Mutating an antibody Fv against a mycobacterial thioesterase domain-containing protein

The surface covered by this antibody comprised a stretch of helix, neighboring strands and several loops, including both ends of the target chain. It offered a mix of hydrophobic side chains, positive charges and exposed backbone. The target was a thioesterase domain-containing protein from Mycobacterium.

Target sequence: MNTALPPQLSALNARFETGSRLDKFLKVSFSPGPERFTAFMALSGGSVAEMLDQTATHCGTLVTGKGLPTLTMTVNYLRAGTGSSFIATTRMLSLTRTSALLRAELADEQGRAIASASVAANLRDITRYL

Starting Fv: VH: QVQLVQSGAEVKKPGASVKVSCKGSGYNFTDNTMHWVRQAPGQRLEWIGEIDILYRALRYNQKFKGRVTLTVDISASTAYMELSSLRSEDTAVYYCARAHILSRIIDIWGQGTLVTVSS VL: DVVMTQSPLSLPVTPGEPASISCRSSQSFVDDYDDNLLNWYLQKPGQSPQLLIYGVSKRASGVPDRFSGSGSGTDFTLKISRVEAEDVGVYYCMQDTLEQNTFGQGTKVEIK

Here is the predicted structure of the unmutated complex.
Amino acid sequence: MNTALPPQLSALNARFETGSRLDKFLKVSFSPGPERFTAFMALSGGSVAEMLDQTATHCGTLVTGKGLPTLTMTVNYLRAGTGSSFIATTRMLSLTRTSALLRAELADEQGRAIASASVAANLRDITRYL
Amino acid sequence: QVQLVQSGAEVKKPGASVKVSCKGSGYNFTDNTMHWVRQAPGQRLEWIGEIDILYRALRYNQKFKGRVTLTVDISASTAYMELSSLRSEDTAVYYCARAHILSRIIDIWGQGTLVTVSS
Amino acid sequence: DVVMTQSPLSLPVTPGEPASISCRSSQSFVDDYDDNLLNWYLQKPGQSPQLLIYGVSKRASGVPDRFSGSGSGTDFTLKISRVEAEDVGVYYCMQDTLEQNTFGQGTKVEIK
Repeated sequence: MNTALPPQLSALNARFETGSRLDKFLKVSFSPGPERFTAFMALSGGSVAEMLDQTATHCGTLVTGKGLPTLTMTVNYLRAGTGSSFIATTRMLSLTRTSALLRAELADEQGRAIASASVAANLRDITRYL
Repeated sequence: QVQLVQSGAEVKKPGASVKVSCKGSGYNFTDNTMHWVRQAPGQRLEWIGEIDILYRALRYNQKFKGRVTLTVDISASTAYMELSSLRSEDTAVYYCARAHILSRIIDIWGQGTLVTVSS
Repeated sequence: DVVMTQSPLSLPVTPGEPASISCRSSQSFVDDYDDNLLNWYLQKPGQSPQLLIYGVSKRASGVPDRFSGSGSGTDFTLKISRVEAEDVGVYYCMQDTLEQNTFGQGTKVEIK
């Protein structure tokens, strides 16, 4: 069976929408199951962080061909994530031989900002998706 | 064993379209990009474009922009190149070739597909 | 537009002798790591191309030691230290310009 998505993205019902290696960005949509929502019918903070982290690290892999283990991530939670689908976009801000800095943003289906993150990551060779 | 196996030769009239398939085996299809390169008789290799299999990121040679469409069917481990509005100068052997996402190096090539455009 | 120029375009060689192929690009290209993405391919008669050298100077798996690549900036060279009969074919350089890939004209190597 061909693997269409990495397991972490598959668990979030993700889809790669568009990206550019040259322009160093990636856009991913998510339609997570009900287990990702709190009793208040909003995305859990952990699920928001995972969407941002996964989109950022895959943007780095698209751009560099390398794995991007996250070193630090700062998340600003701006709005409750309500609704059924969400869009994350990531842009690479800085790149060296060993590290990357990325900015990721999550929005709802009306385009309203839910959260943003600054992601610092190391670069290293990845074996499973290489 | 890494292999790329392409669809068979095609004969087309000017103005038609052609869709060449390229099935990969022996490697993780989504860890790669698929490139397309053609070679007209007696001419140099000419890069057409590439598609990143997982992320669907695309690059095209500007010469072909608007006439070429690159797609993939991940479940079938197959990439496709469609070239429209064919002209006699599009007569060539069309190759698919993979590049590993880490290295970005085109390293394995298909056997080629001859596309002949004539009246 | 980026132009890749190879010389010579035809290279008759005597077996056992060295051969040298030049590839010149109209402008210099490096990736985000300041590495040049210049590769060399061999297309033997009746075959698909095969990778010989990548990243200017690195030999692909299974490529004999007699093949070496060098260069920087806009000027690159492929050398064969001792040509063998199996080395005949057309040699192409290819430059990744980040926006697209561009091949040189090819150098046909054949035995005298």

Every structure and binding outcome here was predicted by computation, and none was measured. HC and LC mark the antibody's heavy and light chains, each numbered sequentially. Each variant was compared with its parent, the best design up to that point.

Variant 1. With HC D31S/LC F29L, predicted binding dropped, and the starting design remained the parent. HC Asp31, in CDR-H1, had rested against target Tyr129, whereas the smaller serine found no lasting partner. LC position 29, in CDR-L1, had no stable target contact before or after. New contacts elsewhere with target Thr3, Arg21 and Leu62 did not make up the difference. Either the lost packing or altered support for CDR-L1 could have been responsible.

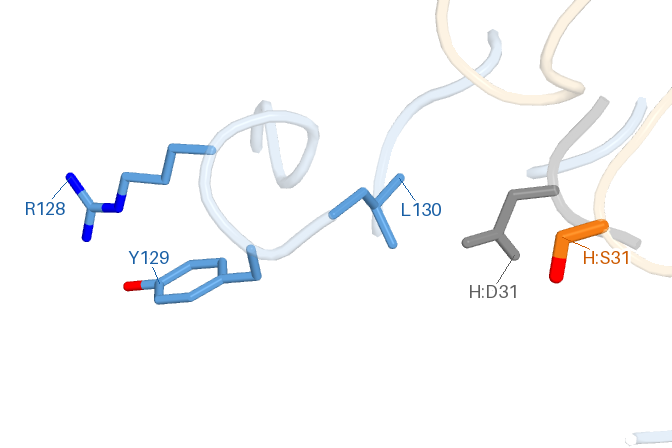
HC D31S near target Arg128, Tyr129 and Leu130, with the old side chain gray, the new one orange and target residues blue. Dashes in these pictures mark polar contacts in a single prediction; only those that persist from model to model count as bonds in the text.

Variant 2. For HC N28S/D31S, modeled binding held steady, and neither CDR-H1 mutation was carried forward. Asn28 had made no lasting contact and Asp31 had packed against target Tyr129; both serines merely grazed that ring. The aspartate's packing therefore seemed dispensable, which cast some suspicion on LC F29L in variant 1, although a compensating effect of HC Ser28 remained possible.

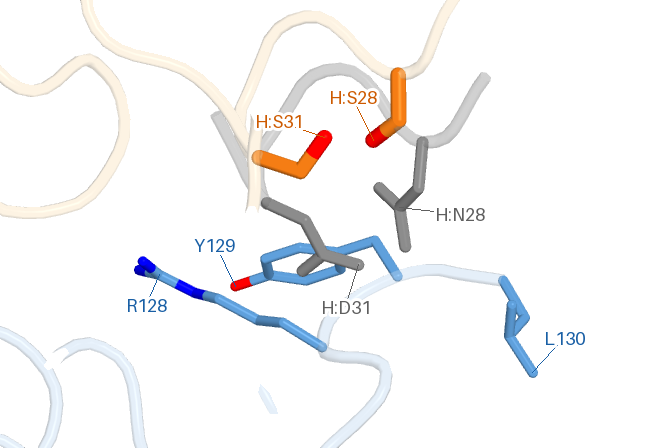
HC N28S/D31S near target Arg128, Tyr129 and Leu130.

Variant 3. The Fv bearing HC A57K was predicted to underperform the parent by a wide margin and was discarded. The alanine's methyl group, in CDR-H2, had sat against target Leu62. With lysine, the complex could not be modeled reliably. A long, charged side chain probably fitted poorly so close to a hydrophobic surface.

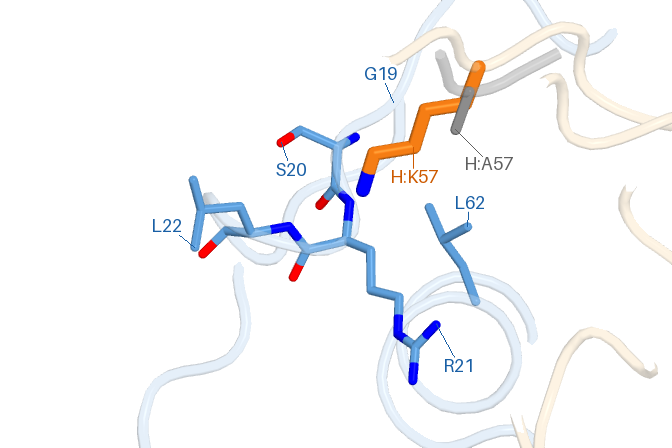
HC A57K laid onto the parent's pose, near target Gly19, Ser20, Arg21, Leu22 and Leu62.

Variant 4. Once LC Y33S was made, the predicted interaction was preserved, and the parent stayed in place. This CDR-L1 tyrosine had touched target Leu95, Thr96, Arg97 and Leu123, with a backbone hydrogen bond to Arg97. Serine kept none of these contacts, and LC Asp32 also left target Leu95. Evidently a residue could look well connected while contributing little overall.

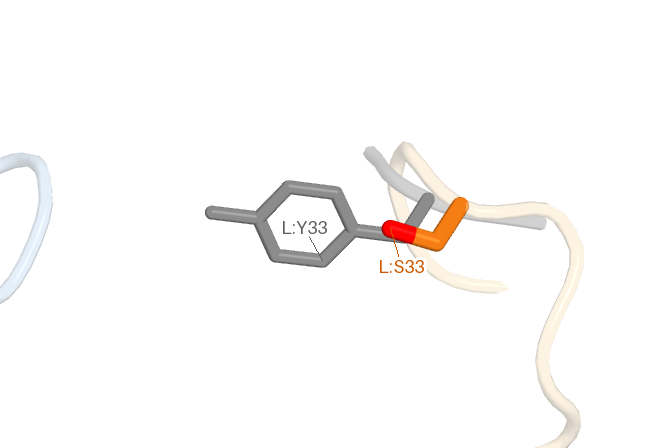
LC Y33S with the parent laid onto the new pose and no target residue close enough to draw.

Variant 5. HC D52N was computed to be beneficial and became the new parent. Both aspartate and asparagine at this CDR-H2 position only brushed target Leu62, but elsewhere LC Asp96 gained a salt bridge to target Arg21. Asparagine keeps roughly the same shape without the charge, so it may have been easier to shield from water near the leucine. The new salt bridge may also have helped.

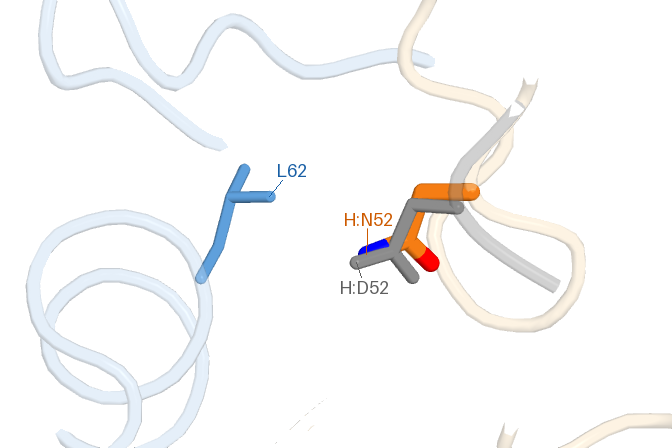
HC D52N beside target Leu62.

Variant 6. Given HC Y55Q, expected binding fell sharply, and the mutation was dropped. The CDR-H2 tyrosine had nestled among target Phe16, Leu26, His58 and Leu62 and hydrogen-bonded to His58. The glutamine variant yielded no trustworthy pose. Glutamine can form hydrogen bonds too, but it lacks the broad ring that this largely hydrophobic patch appeared to need.

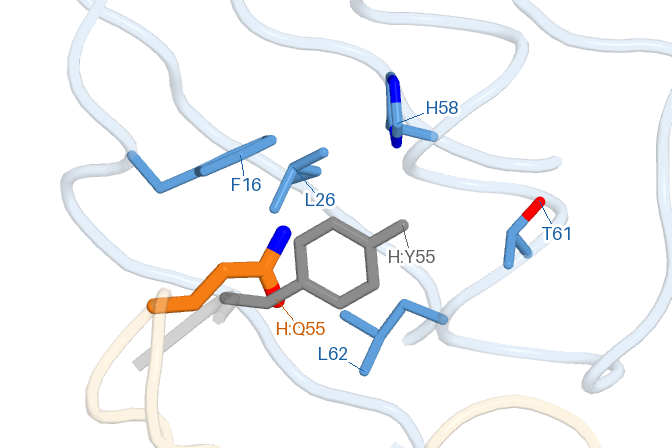
HC Y55Q laid onto the parent's pose, among target Phe16, Leu26, His58, Thr61 and Leu62.

Variant 7. With HC E50M/LC E99D, predicted binding deteriorated greatly, so the parent was retained. HC position 50, in CDR-H2, had no persistent target contact either way. In CDR-L3, LC Asp99 packed against target Leu22, which glutamate had only skimmed. HC Leu102 also met target Gly65, LC Asp32 formed a salt bridge with target Lys24, and HC Arg59 no longer lay near the like charge of target Arg21. These seemingly favorable changes did not explain the result.

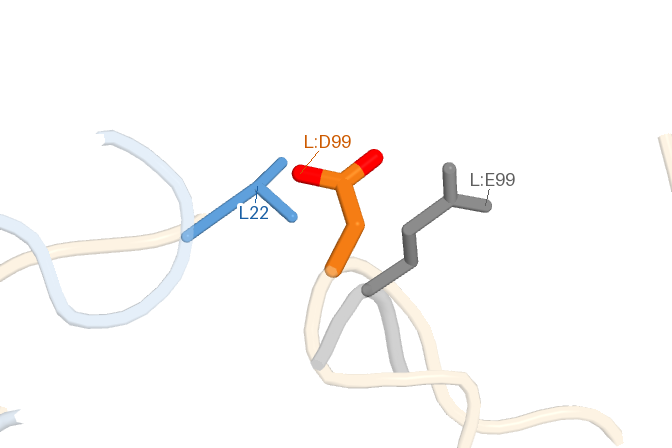
LC E99D beside target Leu22.

Variant 8. The Fv carrying HC N28S/LC D31E outperformed the parent in the predictions and replaced it. HC Asn28 had lightly touched target Asn2 and Thr3, while serine made no stable contact. Neither acidic residue at LC position 31, in CDR-L1, engaged the target steadily. HC Tyr55, however, now also reached target Thr61. The benefit was perhaps indirect and could not be assigned to either mutation alone.

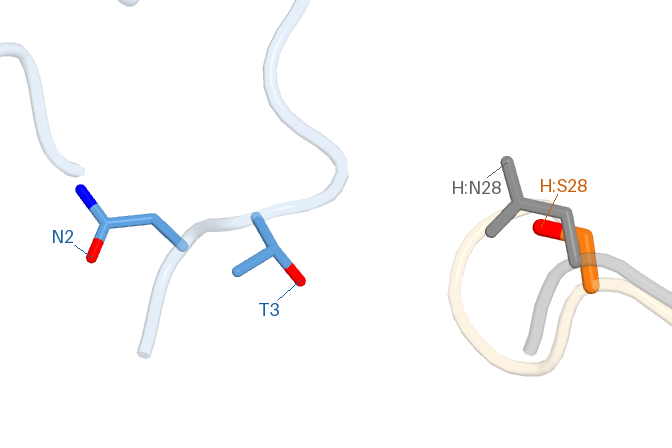
HC N28S near target Asn2 and Thr3.

Variant 9. Once HC Y55N was introduced, the modeled interaction was severely undermined, and tyrosine was kept. The ring had spanned target Phe16, Leu26, His58, Thr61 and Leu62; with asparagine, no dependable binding arrangement emerged. Shorter even than glutamine, this polar side chain presumably could not cover the patch.

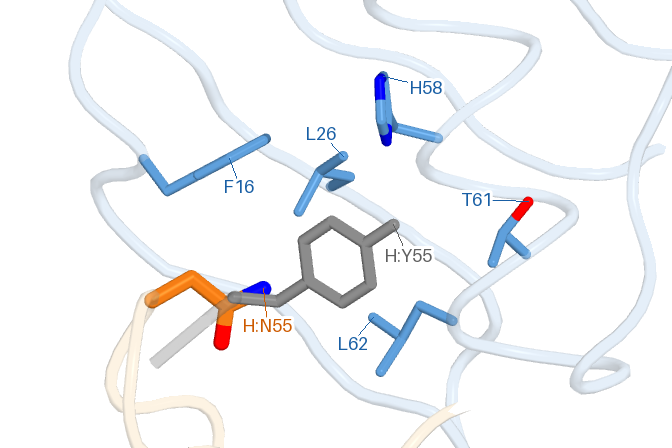
HC Y55N laid onto the parent's pose, among target Phe16, Leu26, His58, Thr61 and Leu62.

Variant 10. The computed verdict on HC L54I/LC Y33L was strongly detrimental, and the pair was set aside. In CDR-H2, isoleucine kept leucine's contact with target Phe16, but neighboring HC Tyr55 lost target Thr61. LC Leu33 lay against target Arg97, whereas tyrosine in this parent had met Thr64 and Leu95. Since LC position 33 had tolerated serine, isoleucine's branching near the backbone may have disturbed CDR-H2, though that mutation was never tested alone.

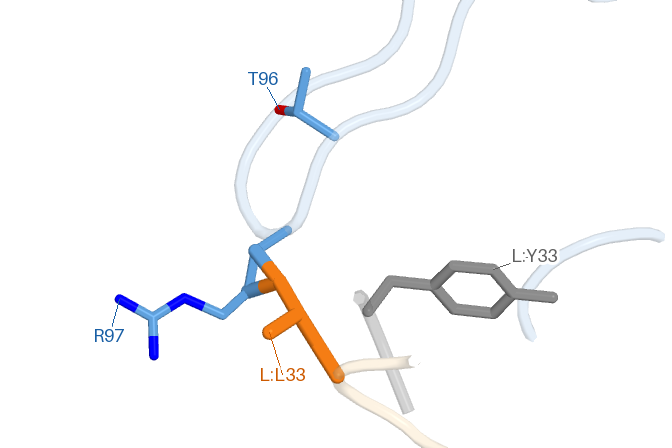
LC Y33L near target Thr96 and Arg97, with the parent laid onto the new pose.

Variant 11. With HC Y55H/LC D96E, predicted binding dropped steeply, leaving the parent unchanged. Histidine kept the hydrogen bond to target His58 and all of tyrosine's packing partners except Thr61. In CDR-L3, glutamate kept the salt bridge to target Arg21. Elsewhere, HC Asn52 settled against target Leu62, and HC Arg104 gained target Gly65 but lost a hydrogen bond to the backbone of Val63. The smaller, more polar ring or the longer acid may have fitted less well despite having similar partners.

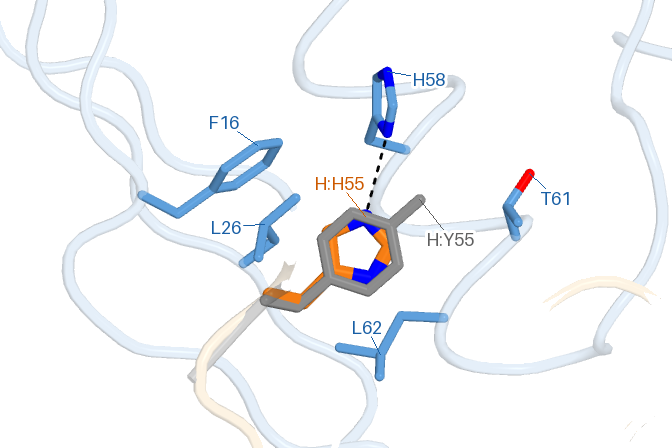
HC Y55H among target Phe16, Leu26, His58, Thr61 and Leu62.

Variant 12. For HC T30I/S103G, modeled binding improved, and this variant became the parent. In CDR-H1, isoleucine lay against target Ala4 as threonine had. In CDR-H3, serine had only grazed target Thr127 and Leu130, whereas glycine formed a backbone-to-backbone hydrogen bond with target Gly65. The pose shifted: HC His100, Leu102 and Arg104 gained packing against target Arg128, Lys66 and Gly65, respectively, while LC Asp32 left target Thr96. Glycine's flexibility plausibly let the loop settle closer, but the more hydrophobic isoleucine may also have contributed.

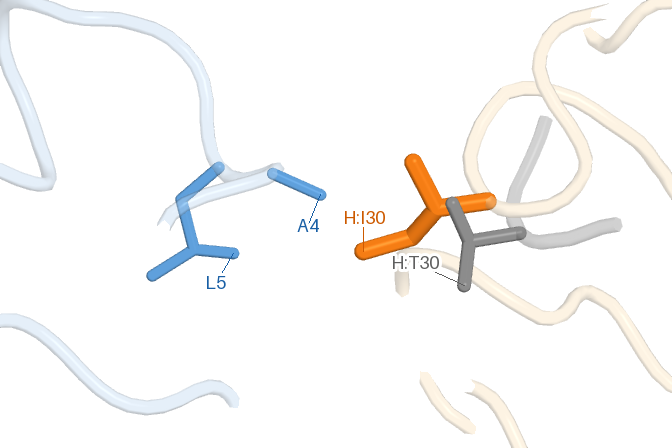
HC T30I near target Ala4 and Leu5.

Variant 13. The Fv bearing LC Y33R/R59Y was predicted to perform like the parent and was not adopted. LC Tyr33 had leaned on target Leu95, while arginine scarcely reached target Arg97. In CDR-L2, LC Arg59 had lacked a regular partner, and tyrosine just brushed target Tyr129. LC Leu98 also lost its packing against target Arg21. Both mutated positions appeared peripheral, unless their effects canceled.

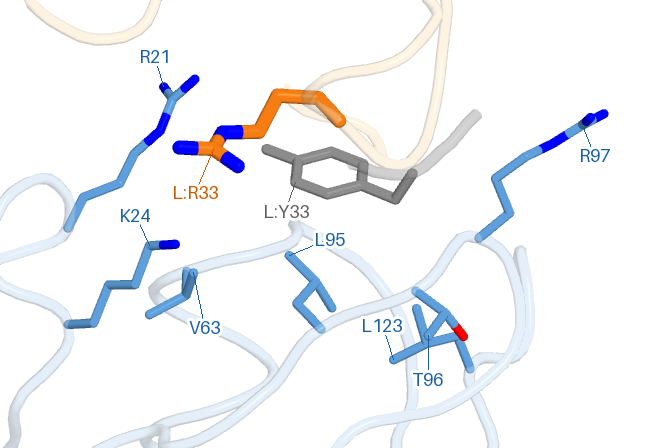
LC Y33R with nearby target residues including Leu95, Thr96, Arg97 and Leu123.

Variant 14. After HC Y55L, the expected interaction was greatly weakened, and the parent stood. Tyrosine had covered the patch around target Phe16 and Leu62 while hydrogen-bonding to His58; the leucine variant could not be placed with confidence. Hydrophobicity alone was apparently insufficient, as leucine offered neither a flat ring nor a hydroxyl group.

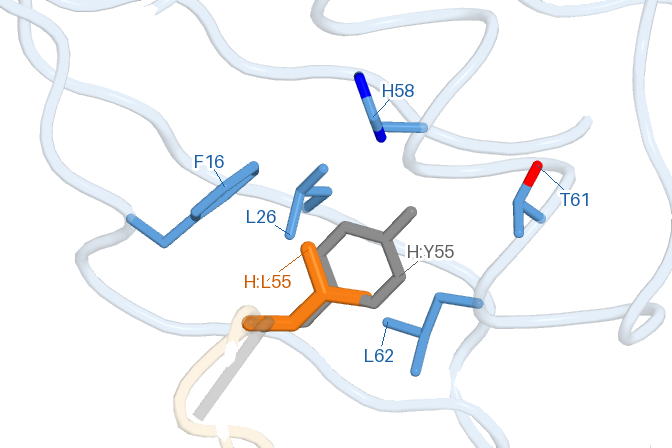
HC Y55L laid onto the parent's pose, among target Phe16, Leu26, His58, Thr61 and Leu62.

The best design overall was variant 12, carrying HC N28S/T30I/D52N/S103G and LC D31E. It was predicted to bind far better than the starting Fv, and its interface was modeled with confidence.

Final Fv: VH: QVQLVQSGAEVKKPGASVKVSCKGSGYSFIDNTMHWVRQAPGQRLEWIGEINILYRALRYNQKFKGRVTLTVDISASTAYMELSSLRSEDTAVYYCARAHILGRIIDIWGQGTLVTVSS VL: DVVMTQSPLSLPVTPGEPASISCRSSQSFVEDYDDNLLNWYLQKPGQSPQLLIYGVSKRASGVPDRFSGSGSGTDFTLKISRVEAEDVGVYYCMQDTLEQNTFGQGTKVEIK

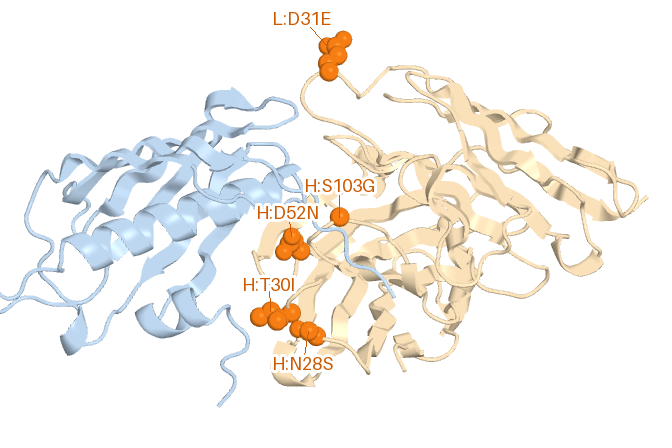
The whole final complex, with the target pale blue, the Fv pale orange and side chains that differ from the start as orange spheres.

Above all, the predictions favored tyrosine at HC position 55, with its ring against target Phe16, Leu26, Thr61 and Leu62 and a hydrogen bond to His58. Nearby, they preferred small alanine to lysine at HC 57 and neutral asparagine to aspartate at HC 52, while HC Leu54 supplied further packing against target Phe16.

The favored model also drew CDR-H3 against the target's backbone, with hydrogen bonds from HC Leu102 to target Arg128, HC Gly103 to target Gly65, and HC Arg104 to target Val63 and Thr64. That glycine was favored jointly with hydrophobic HC Ile30. Acidic LC Asp96 paired with target Arg21, whereas LC position 33 appeared not to need its ring.

The predictions argued against an amide or leucine at HC 55 and a long, charged side chain at HC 57. They also disfavored HC D31S/LC F29L, HC E50M/LC E99D, HC L54I/LC Y33L and HC Y55H/LC D96E as pairs, so even conservative-looking mutations called for caution on this surface.